The target is a PKD domain-containing protein from the archaeon Natronorubrum. Its binding site is a patch of loops rich in prolines and aromatic rings, flanked by acidic residues and a helical stretch near the N-terminus.

Target sequence: MWTRRTFVGTAASTAALLAGCLGDDNGDEDDDATEDNNGYDPHLDEIDDYEPVDRTGESEITIQISPDSEPAFDPDAVMVDSNTEVTWRWSDSAGEIEPVEMHSPCQWTGSDGGTSHSWTFPFEGKYVIGYSSPTVEEVTGTMFVVDPDD

Starting minibinder, 63 residues in three helices: SEKEERYYFRKFLRKYRKFIRKNKSSLSDEEYREKRKKWVRIYYNNFFGDFPYLVYFLEQLLQ

Structure prediction before any mutation:
Amino acid sequence: MWTRRTFVGTAASTAALLAGCLGDDNGDEDDDATEDNNGYDPHLDEIDDYEPVDRTGESEITIQISPDSEPAFDPDAVMVDSNTEVTWRWSDSAGEIEPVEMHSPCQWTGSDGGTSHSWTFPFEGKYVIGYSSPTVEEVTGTMFVVDPDD
Amino acid sequence: SEKEERYYFRKFLRKYRKFIRKNKSSLSDEEYREKRKKWVRIYYNNFFGDFPYLVYFLEQLLQ
């Protein structure tokens, strides 16, 4: 018999509730097998390789995309805190941006038209964003989202 | 997957505890609720369509 407050009430844990909701409340908390083996890599060890422009501490930033330029993203590698509002801007209304690599949970699927788009990323990780248009093959920029409170 | 959801749900709860600690006593009740709604919506927008139990939890916080 499971209790309706498995880790929610005084147990105050939603993880067991999630396990219970998905099926039998099996309580197989072999999290150490999963947690020990690094199943979810945010790729933040790559920061030194990219030497990103540090924009941490800012509540919002803007990244300009100029596909005629080299690099096309300005900056082409940037570092921000989690929950920073990131705005990309470009000139071609037929252009679009989309995720190319997402190394943490993100349901963002790209721009929805126009010449600018904003998104806020809550989890630490490496994110690669691509820009393309009918006349421009994909160019990319890299963003590292970090949590300064660790 | 359920393993992935459990992992990120734990990460979210750790961040949520920090949020409460930093904000609840330093803001009025109305300011706190508005800040919490904005903060929680960021996570909701990034989990919508995945992690159904985490999304359900976030929806309760947005009310």

All structures and effects on binding here are computed rather than measured, resting on how a structure prediction model judges the interface. Mutations are always in the binder, and the partners they touch are always in the target.

## Positions 8 and 46

Tyr8 rests against target Tyr40, Pro105 and Phe123, while Asn46 hydrogen-bonds to Gln107 and Trp119. What follows from changing tyrosine 8 to methionine and asparagine 46 to histidine?

Result: Predicted binding is weaker. The binder cannot be placed reliably, so contacts offer no explanation.

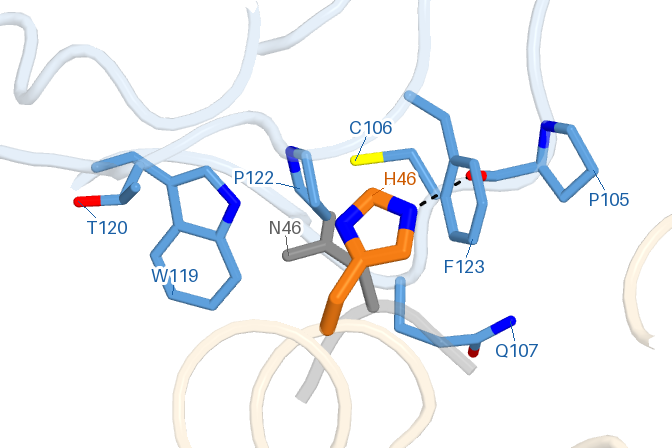
Asparagine 46 to histidine near target Gln107 and Trp119, with the old side chain gray, the new orange and target residues blue. The close-ups each come from a single predicted structure, whose polar contacts are dashed; a bond that most other predictions lack is treated as absent in the text.

## Position 47

Phe47, on helix 2, lies against target Pro105 and Phe123. How does phenylalanine 47 to leucine fare?

Result: It is predicted to bind far better and becomes the running best. Leucine keeps both partners as the binder shifts, suggesting that a smaller hydrophobic group fits them more comfortably.

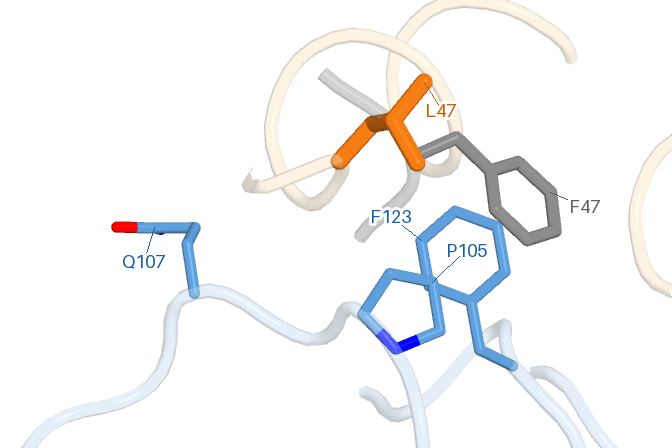
Phenylalanine 47 to leucine beside target Pro105 and Phe123.

## Positions 14 and 15

Arg14 forms a salt bridge with target Asp32, and Lys15 with Glu124 and Asp147. What about arginine 14 to tyrosine with lysine 15 to threonine?

Result: The pair is predicted to impair binding greatly. Tyr14 only grazes Asp150 and Thr15 has no lasting partner. Losing two positive charges beside acidic residues is the likely cost.

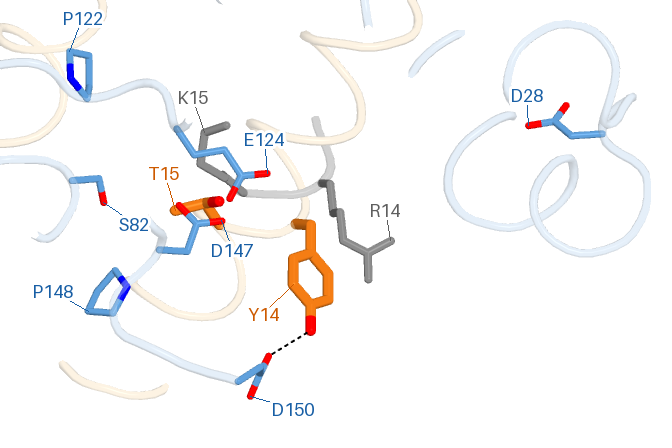
Arginine 14 to tyrosine and lysine 15 to threonine near target Glu124, Asp147 and Asp150.

## Positions 11, 17 and 18

Lys11 pairs with target Asp32 and Asp147, Lys18 touches Pro148 and Asp150, and Arg17 has no regular partner. What if we change lysine 11 to histidine, arginine 17 to aspartate and lysine 18 to tyrosine?

Result: This is a much poorer predicted binder. Its placement is uncertain, though stripping positive charge plausibly suits this acidic target badly.

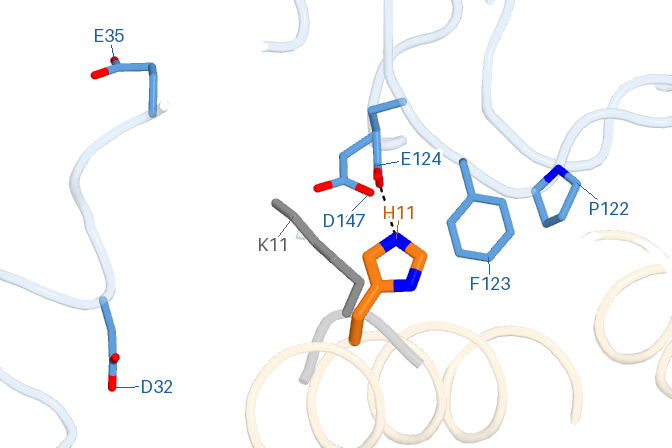
Lysine 11 to histidine near target Asp32, Glu124 and Asp147.

## Position 57

Phe57, on helix 3, leans on target Phe7 and Thr10. What does phenylalanine 57 to proline do?

Result: Predicted binding is far weaker. Pro57 meets Leu17 instead, and binder Asn46 loses its backbone bond to target Gln107. Proline lacks an amide hydrogen and may distort the helix.

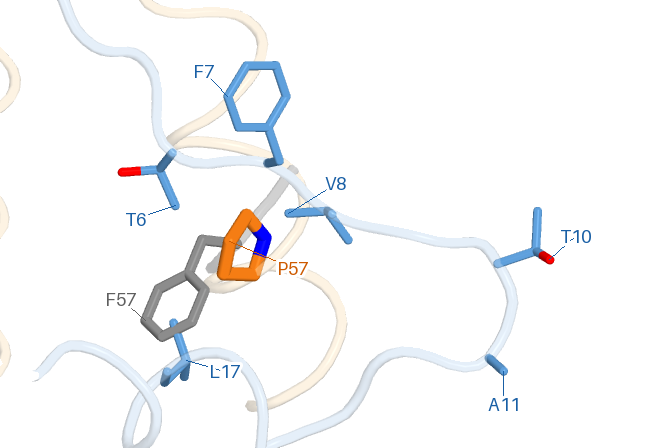
Phenylalanine 57 to proline near target Phe7, Thr10 and Leu17.

## Position 46

Asn46 hydrogen-bonds to target Trp119 and, backbone to backbone, to Gln107. What happens with asparagine 46 to tyrosine?

Result: The variant is predicted to bind much worse. Tyr46 keeps the backbone bond and adds hydrogen bonds to Ser104 and Tyr127, but loses Trp119, while binder Tyr8 stops packing against target Tyr40. The bulky ring probably forces a less favorable seating.

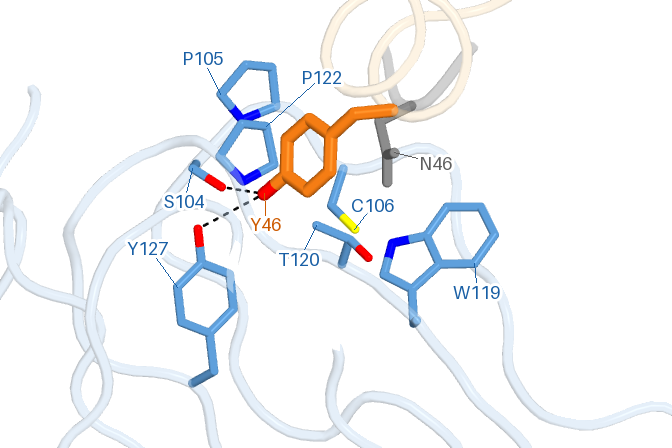
Asparagine 46 to tyrosine among target Ser104, Trp119 and Tyr127.

## Positions 8 and 60

In the running best, Tyr8 hydrogen-bonds to target Tyr40 and the backbones of His103 and Glu124; Gln60 has no stable contact. What comes of tyrosine 8 to phenylalanine with glutamine 60 to glutamate?

Result: They are predicted to weaken binding. Phe8 still touches Tyr40, Pro105 and Phe123 but makes none of those bonds, and Glu60 stays unengaged. The missing hydroxyl is the likelier cause, though the added charge may contribute.

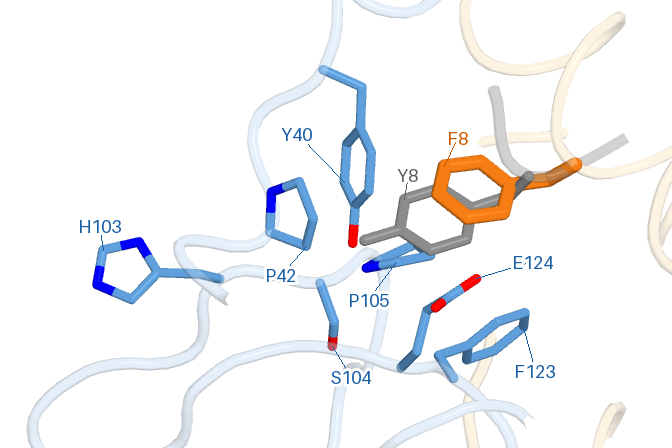
Tyrosine 8 to phenylalanine beside target Tyr40, His103 and Glu124.

## Positions 6 and 11

Arg6 brushes target Asn38, and Lys11 bridges to Asp32 and Asp147. What do arginine 6 to lysine and lysine 11 to arginine bring?

Result: Predicted binding is about the same, and the running best stands. Lys6 still brushes Asn38, and Arg11 pairs with Glu124 and Asp147. Charge may matter more here than shape.

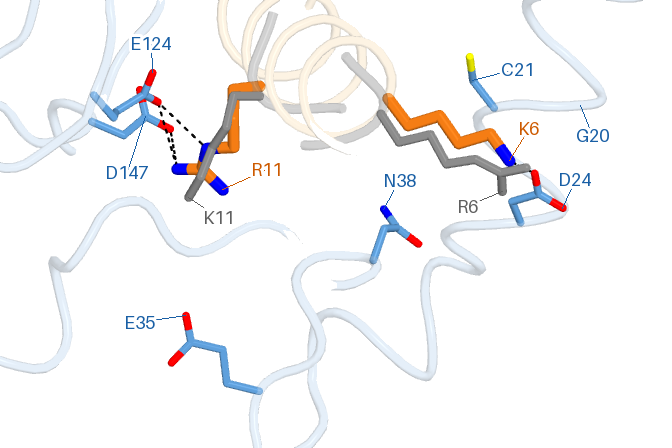
Arginine 6 to lysine and lysine 11 to arginine near target Asn38, Glu124 and Asp147.

## Position 9

Phe9, on helix 1, has no consistent target partner in the running best. How does phenylalanine 9 to isoleucine compare?

Result: It is a poorer predicted binder. Ile9 reaches Leu17 and Leu18, but the binder moves, parting its Arg14 from target Asp32 and its Phe57 from target Thr10. The new packing may not repay that rearrangement.

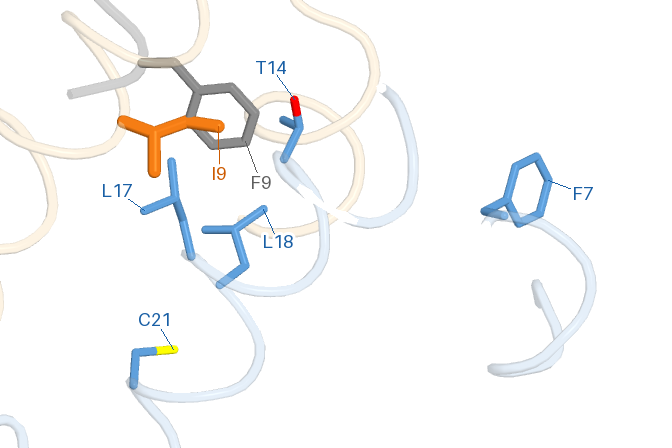
Phenylalanine 9 to isoleucine near target Leu17 and Leu18.

## Position 8

Besides making hydrogen bonds, Tyr8 nestles among target Tyr40, Pro105 and Phe123. What is the effect of tyrosine 8 to glycine?

Result: It is predicted to weaken binding sharply. Gly8 holds no contact, and binder Leu47 loses target Pro105. Removing the side chain probably leaves a gap and loosens helix 1.

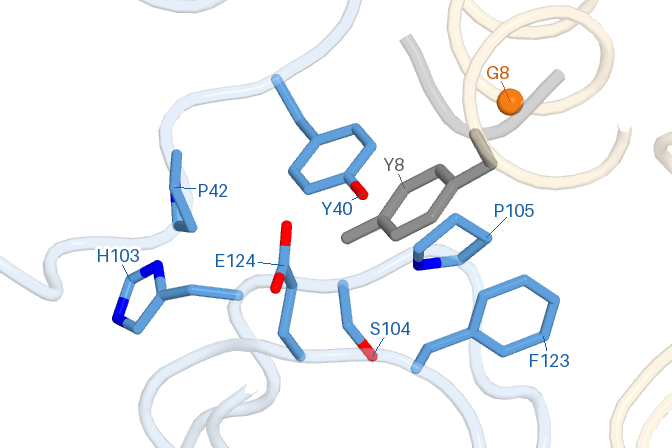
Tyrosine 8 to glycine beside target Tyr40, Pro105 and Phe123.

## Positions 43 and 48

Tyr43 touches target Asn83, Pro122 and Phe123. In the following loop, Phe48 meets Gln107 and shares a backbone bond with Pro105. What about tyrosine 43 to threonine with phenylalanine 48 to serine?

Result: The pair is predicted to improve binding and joins Leu47 in the running best. Thr43 touches only Phe123, while Ser48 keeps both partners and adds a hydrogen bond to the Pro105 backbone. That bond or the reduced bulk may help.

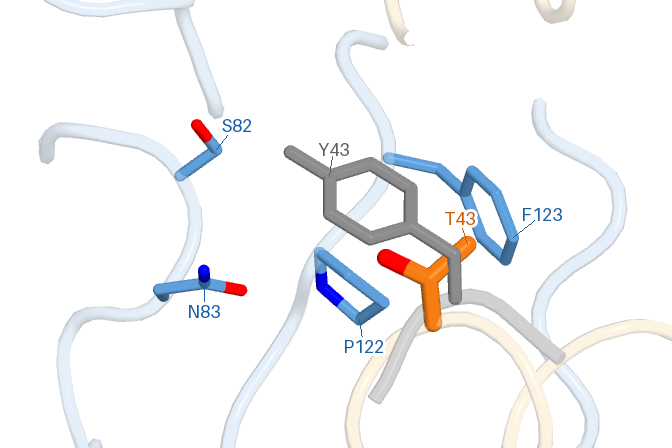
Tyrosine 43 to threonine near target Asn83, Pro122 and Phe123.

## Position 43

Thr43 contacts target Phe123 alone. Where does threonine 43 to phenylalanine lead?

Result: Predicted binding is weaker. Phe43 adds Pro122, but binder Tyr7 loses target Pro42 and its hydrogen bond to Glu124. The larger group may shift the binder at the expense of helix 1.

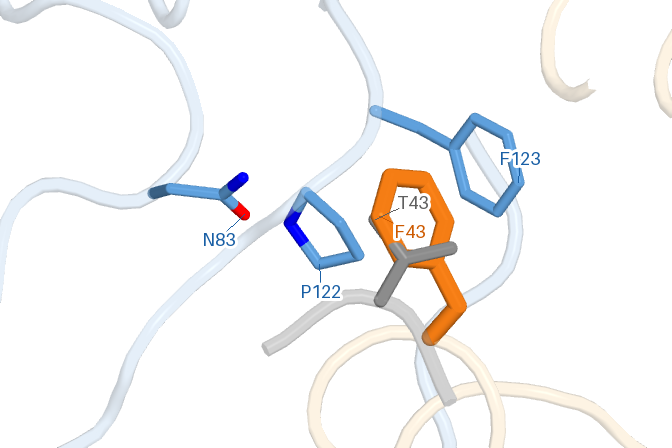
Threonine 43 to phenylalanine beside target Pro122 and Phe123.

## Positions 18, 43 and 50

Lys18 engages target Pro148 and Asp150, Thr43 touches Phe123, and loop residue Asp50 lacks a partner. What if we combine lysine 18 to arginine, threonine 43 to phenylalanine and aspartate 50 to arginine?

Result: Predicted binding is stronger, and all three enter the running best. Arg18 bridges Asp147 and Asp150 and bonds to the Asp149 backbone. Arg50 bonds to the Pro105 backbone and lies against Gln107, and Phe43 covers Pro122 and Phe123. Since Phe43 alone is unfavorable, one or both arginines probably supply the gain.

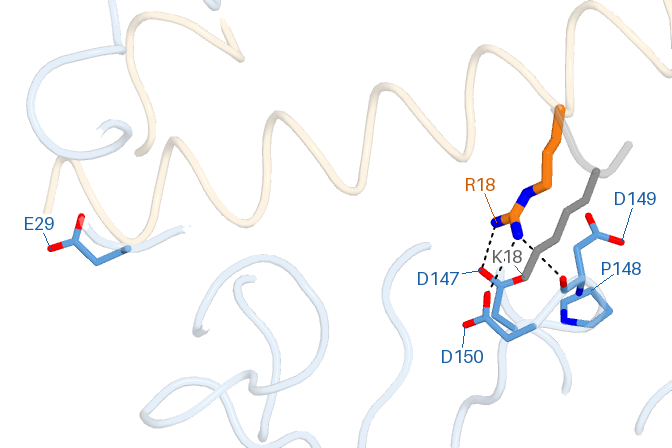
Lysine 18 to arginine near target Asp147, Asp149 and Asp150.

## Positions 29, 47 and 50

Asp29 touches target Thr3, while Leu47 and Arg50 both meet Pro105. How do aspartate 29 to phenylalanine, leucine 47 to methionine and arginine 50 to tyrosine fare?

Result: The variant is predicted to bind far worse. Phe29 loses Thr3, Met47 keeps leucine's partners, and Tyr50 spans Pro105 to Gln107. Fit around Pro105 may suffer, but the contacts single out no cause.

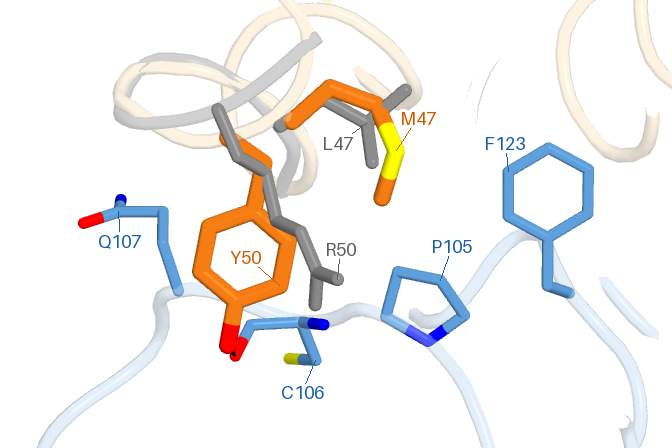
Arginine 50 to tyrosine and leucine 47 to methionine near target Pro105 and Phe123, with the old binder overlaid on the new pose.

## Positions 45 and 53

Asn45 rests on target Trp119, and Tyr53 skims Leu18. What follows from asparagine 45 to methionine and tyrosine 53 to methionine?

Result: Predicted binding is essentially unchanged, and neither mutation is kept. Met45 still meets Trp119 and Met53 has no partner, suggesting tolerant positions.

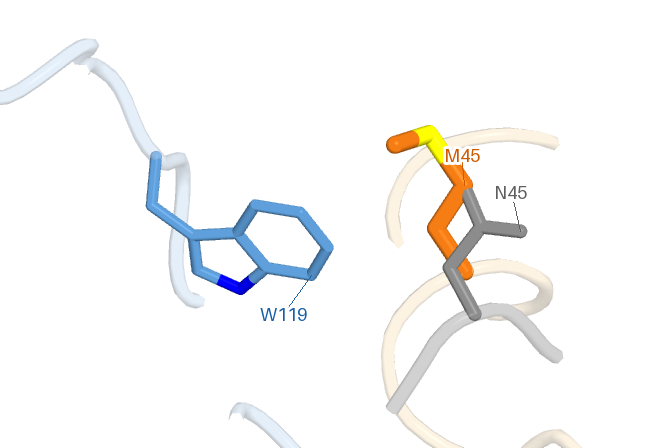
Asparagine 45 to methionine beside target Trp119.

## Positions 36 and 43

Arg36 just reaches target Phe7, and Phe43 sits on Pro122 and Phe123. What about arginine 36 to alanine with phenylalanine 43 to tyrosine?

Result: They are predicted to impair binding. Ala36 makes no lasting contact and Tyr43 keeps both partners, but binder Lys15 and Ile42 slip off target Phe123 and Asn83, respectively. Either mutation could drive the shift.

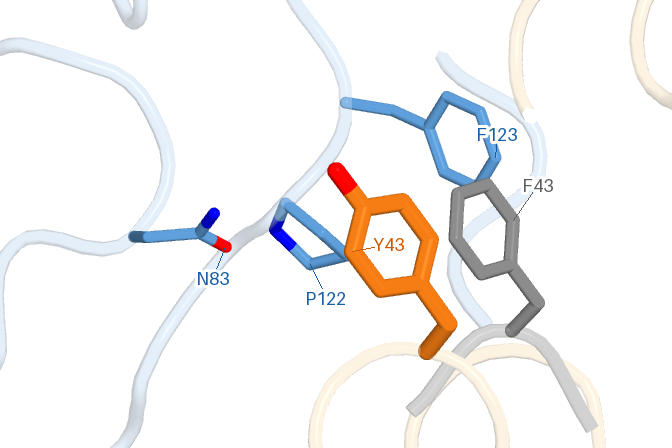
Phenylalanine 43 to tyrosine near target Asn83, Pro122 and Phe123.

## Positions 6, 43 and 57

Arg6 grazes target Leu22 and Asp24, Phe43 covers Pro122 and Phe123, and Phe57 now meets Thr14. What do arginine 6 to threonine, phenylalanine 43 to tryptophan and phenylalanine 57 to valine do?

Result: This is a far poorer predicted binder. Thr6 is unengaged, and although Trp43 and Val57 keep their partners, helix 1 loses contacts with target Tyr40 and Leu18. Tryptophan's bulk may contribute, but it is not tested alone.

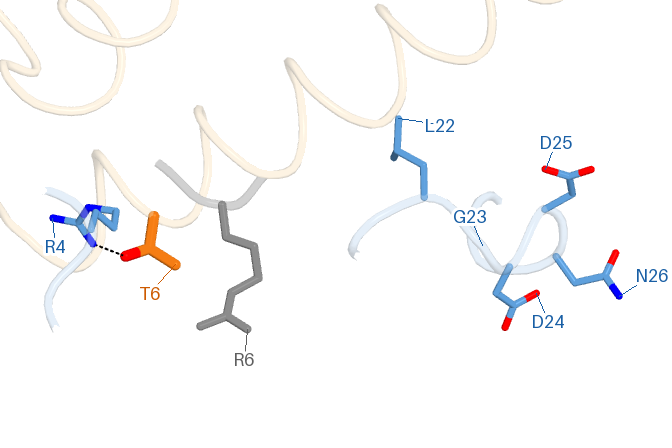
Arginine 6 to threonine near target Leu22 and Asp24.

## Positions 27, 29 and 57

Loop residue Leu27 has no regular partner, Asp29 touches target Thr3, and Phe57 touches Thr14. What comes of leucine 27 to lysine, aspartate 29 to histidine and phenylalanine 57 to glutamate?

Result: Predicted binding is much weaker. None of the new residues holds onto the target, and binder Tyr8 loses target Tyr40. Replacing a packing ring with an acid is a plausible cause, though not an isolated one.

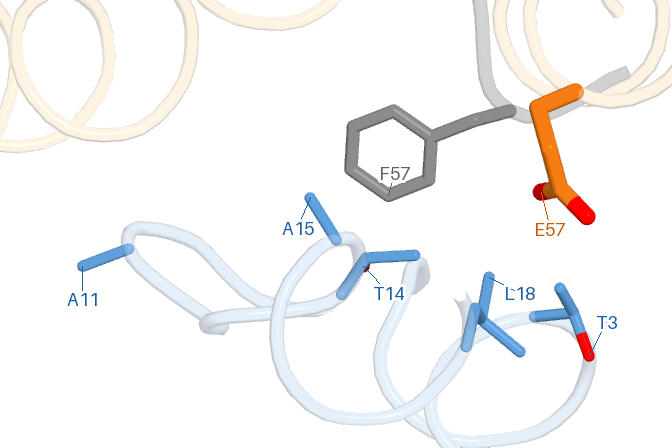
Phenylalanine 57 to glutamate near target Thr14 and Leu18.

## What the target asks of a binder

The best design overall, a far better predicted binder than the start, carries lysine 18 to arginine, tyrosine 43 to phenylalanine, phenylalanine 47 to leucine, phenylalanine 48 to serine and aspartate 50 to arginine.

Its sequence: SEKEERYYFRKFLRKYRRFIRKNKSSLSDEEYREKRKKWVRIFYNNLSGRFPYLVYFLEQLLQ

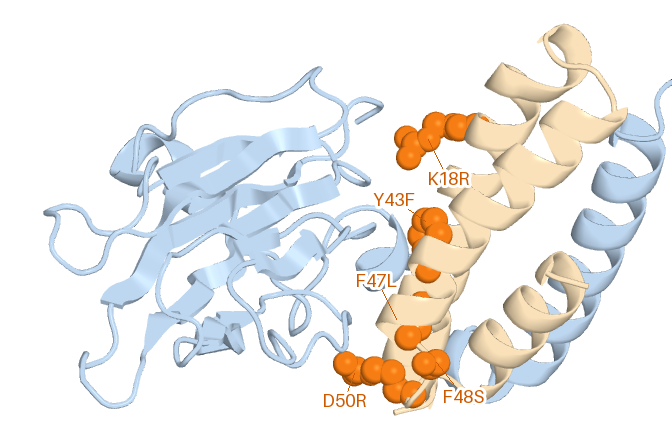
The final complex, with the target pale blue, the binder pale orange and side chains that differ from the start as orange spheres.

Around target Pro105, Trp119 and Phe123, the predictions favor closely fitting binder side chains: tyrosine at 8, a compact hydrogen-bonding asparagine at 46, and leucine over phenylalanine at 47. Position 43 accommodates phenylalanine, although threonine does better in the direct comparison. Serine at 48 and arginine at 50 can bond to the target's Pro105 backbone, but each is favored only as part of a combination.

Facing target Glu124, Asp147 and Asp150, the predictions favor positive charges at binder positions 11, 15 and 18, and toward the target's helical stretch, phenylalanines at 9 and 57. They argue against removing those charges, putting glycine at 8 or proline at 57, and adding bulk at 43 or 46 merely to make more contacts.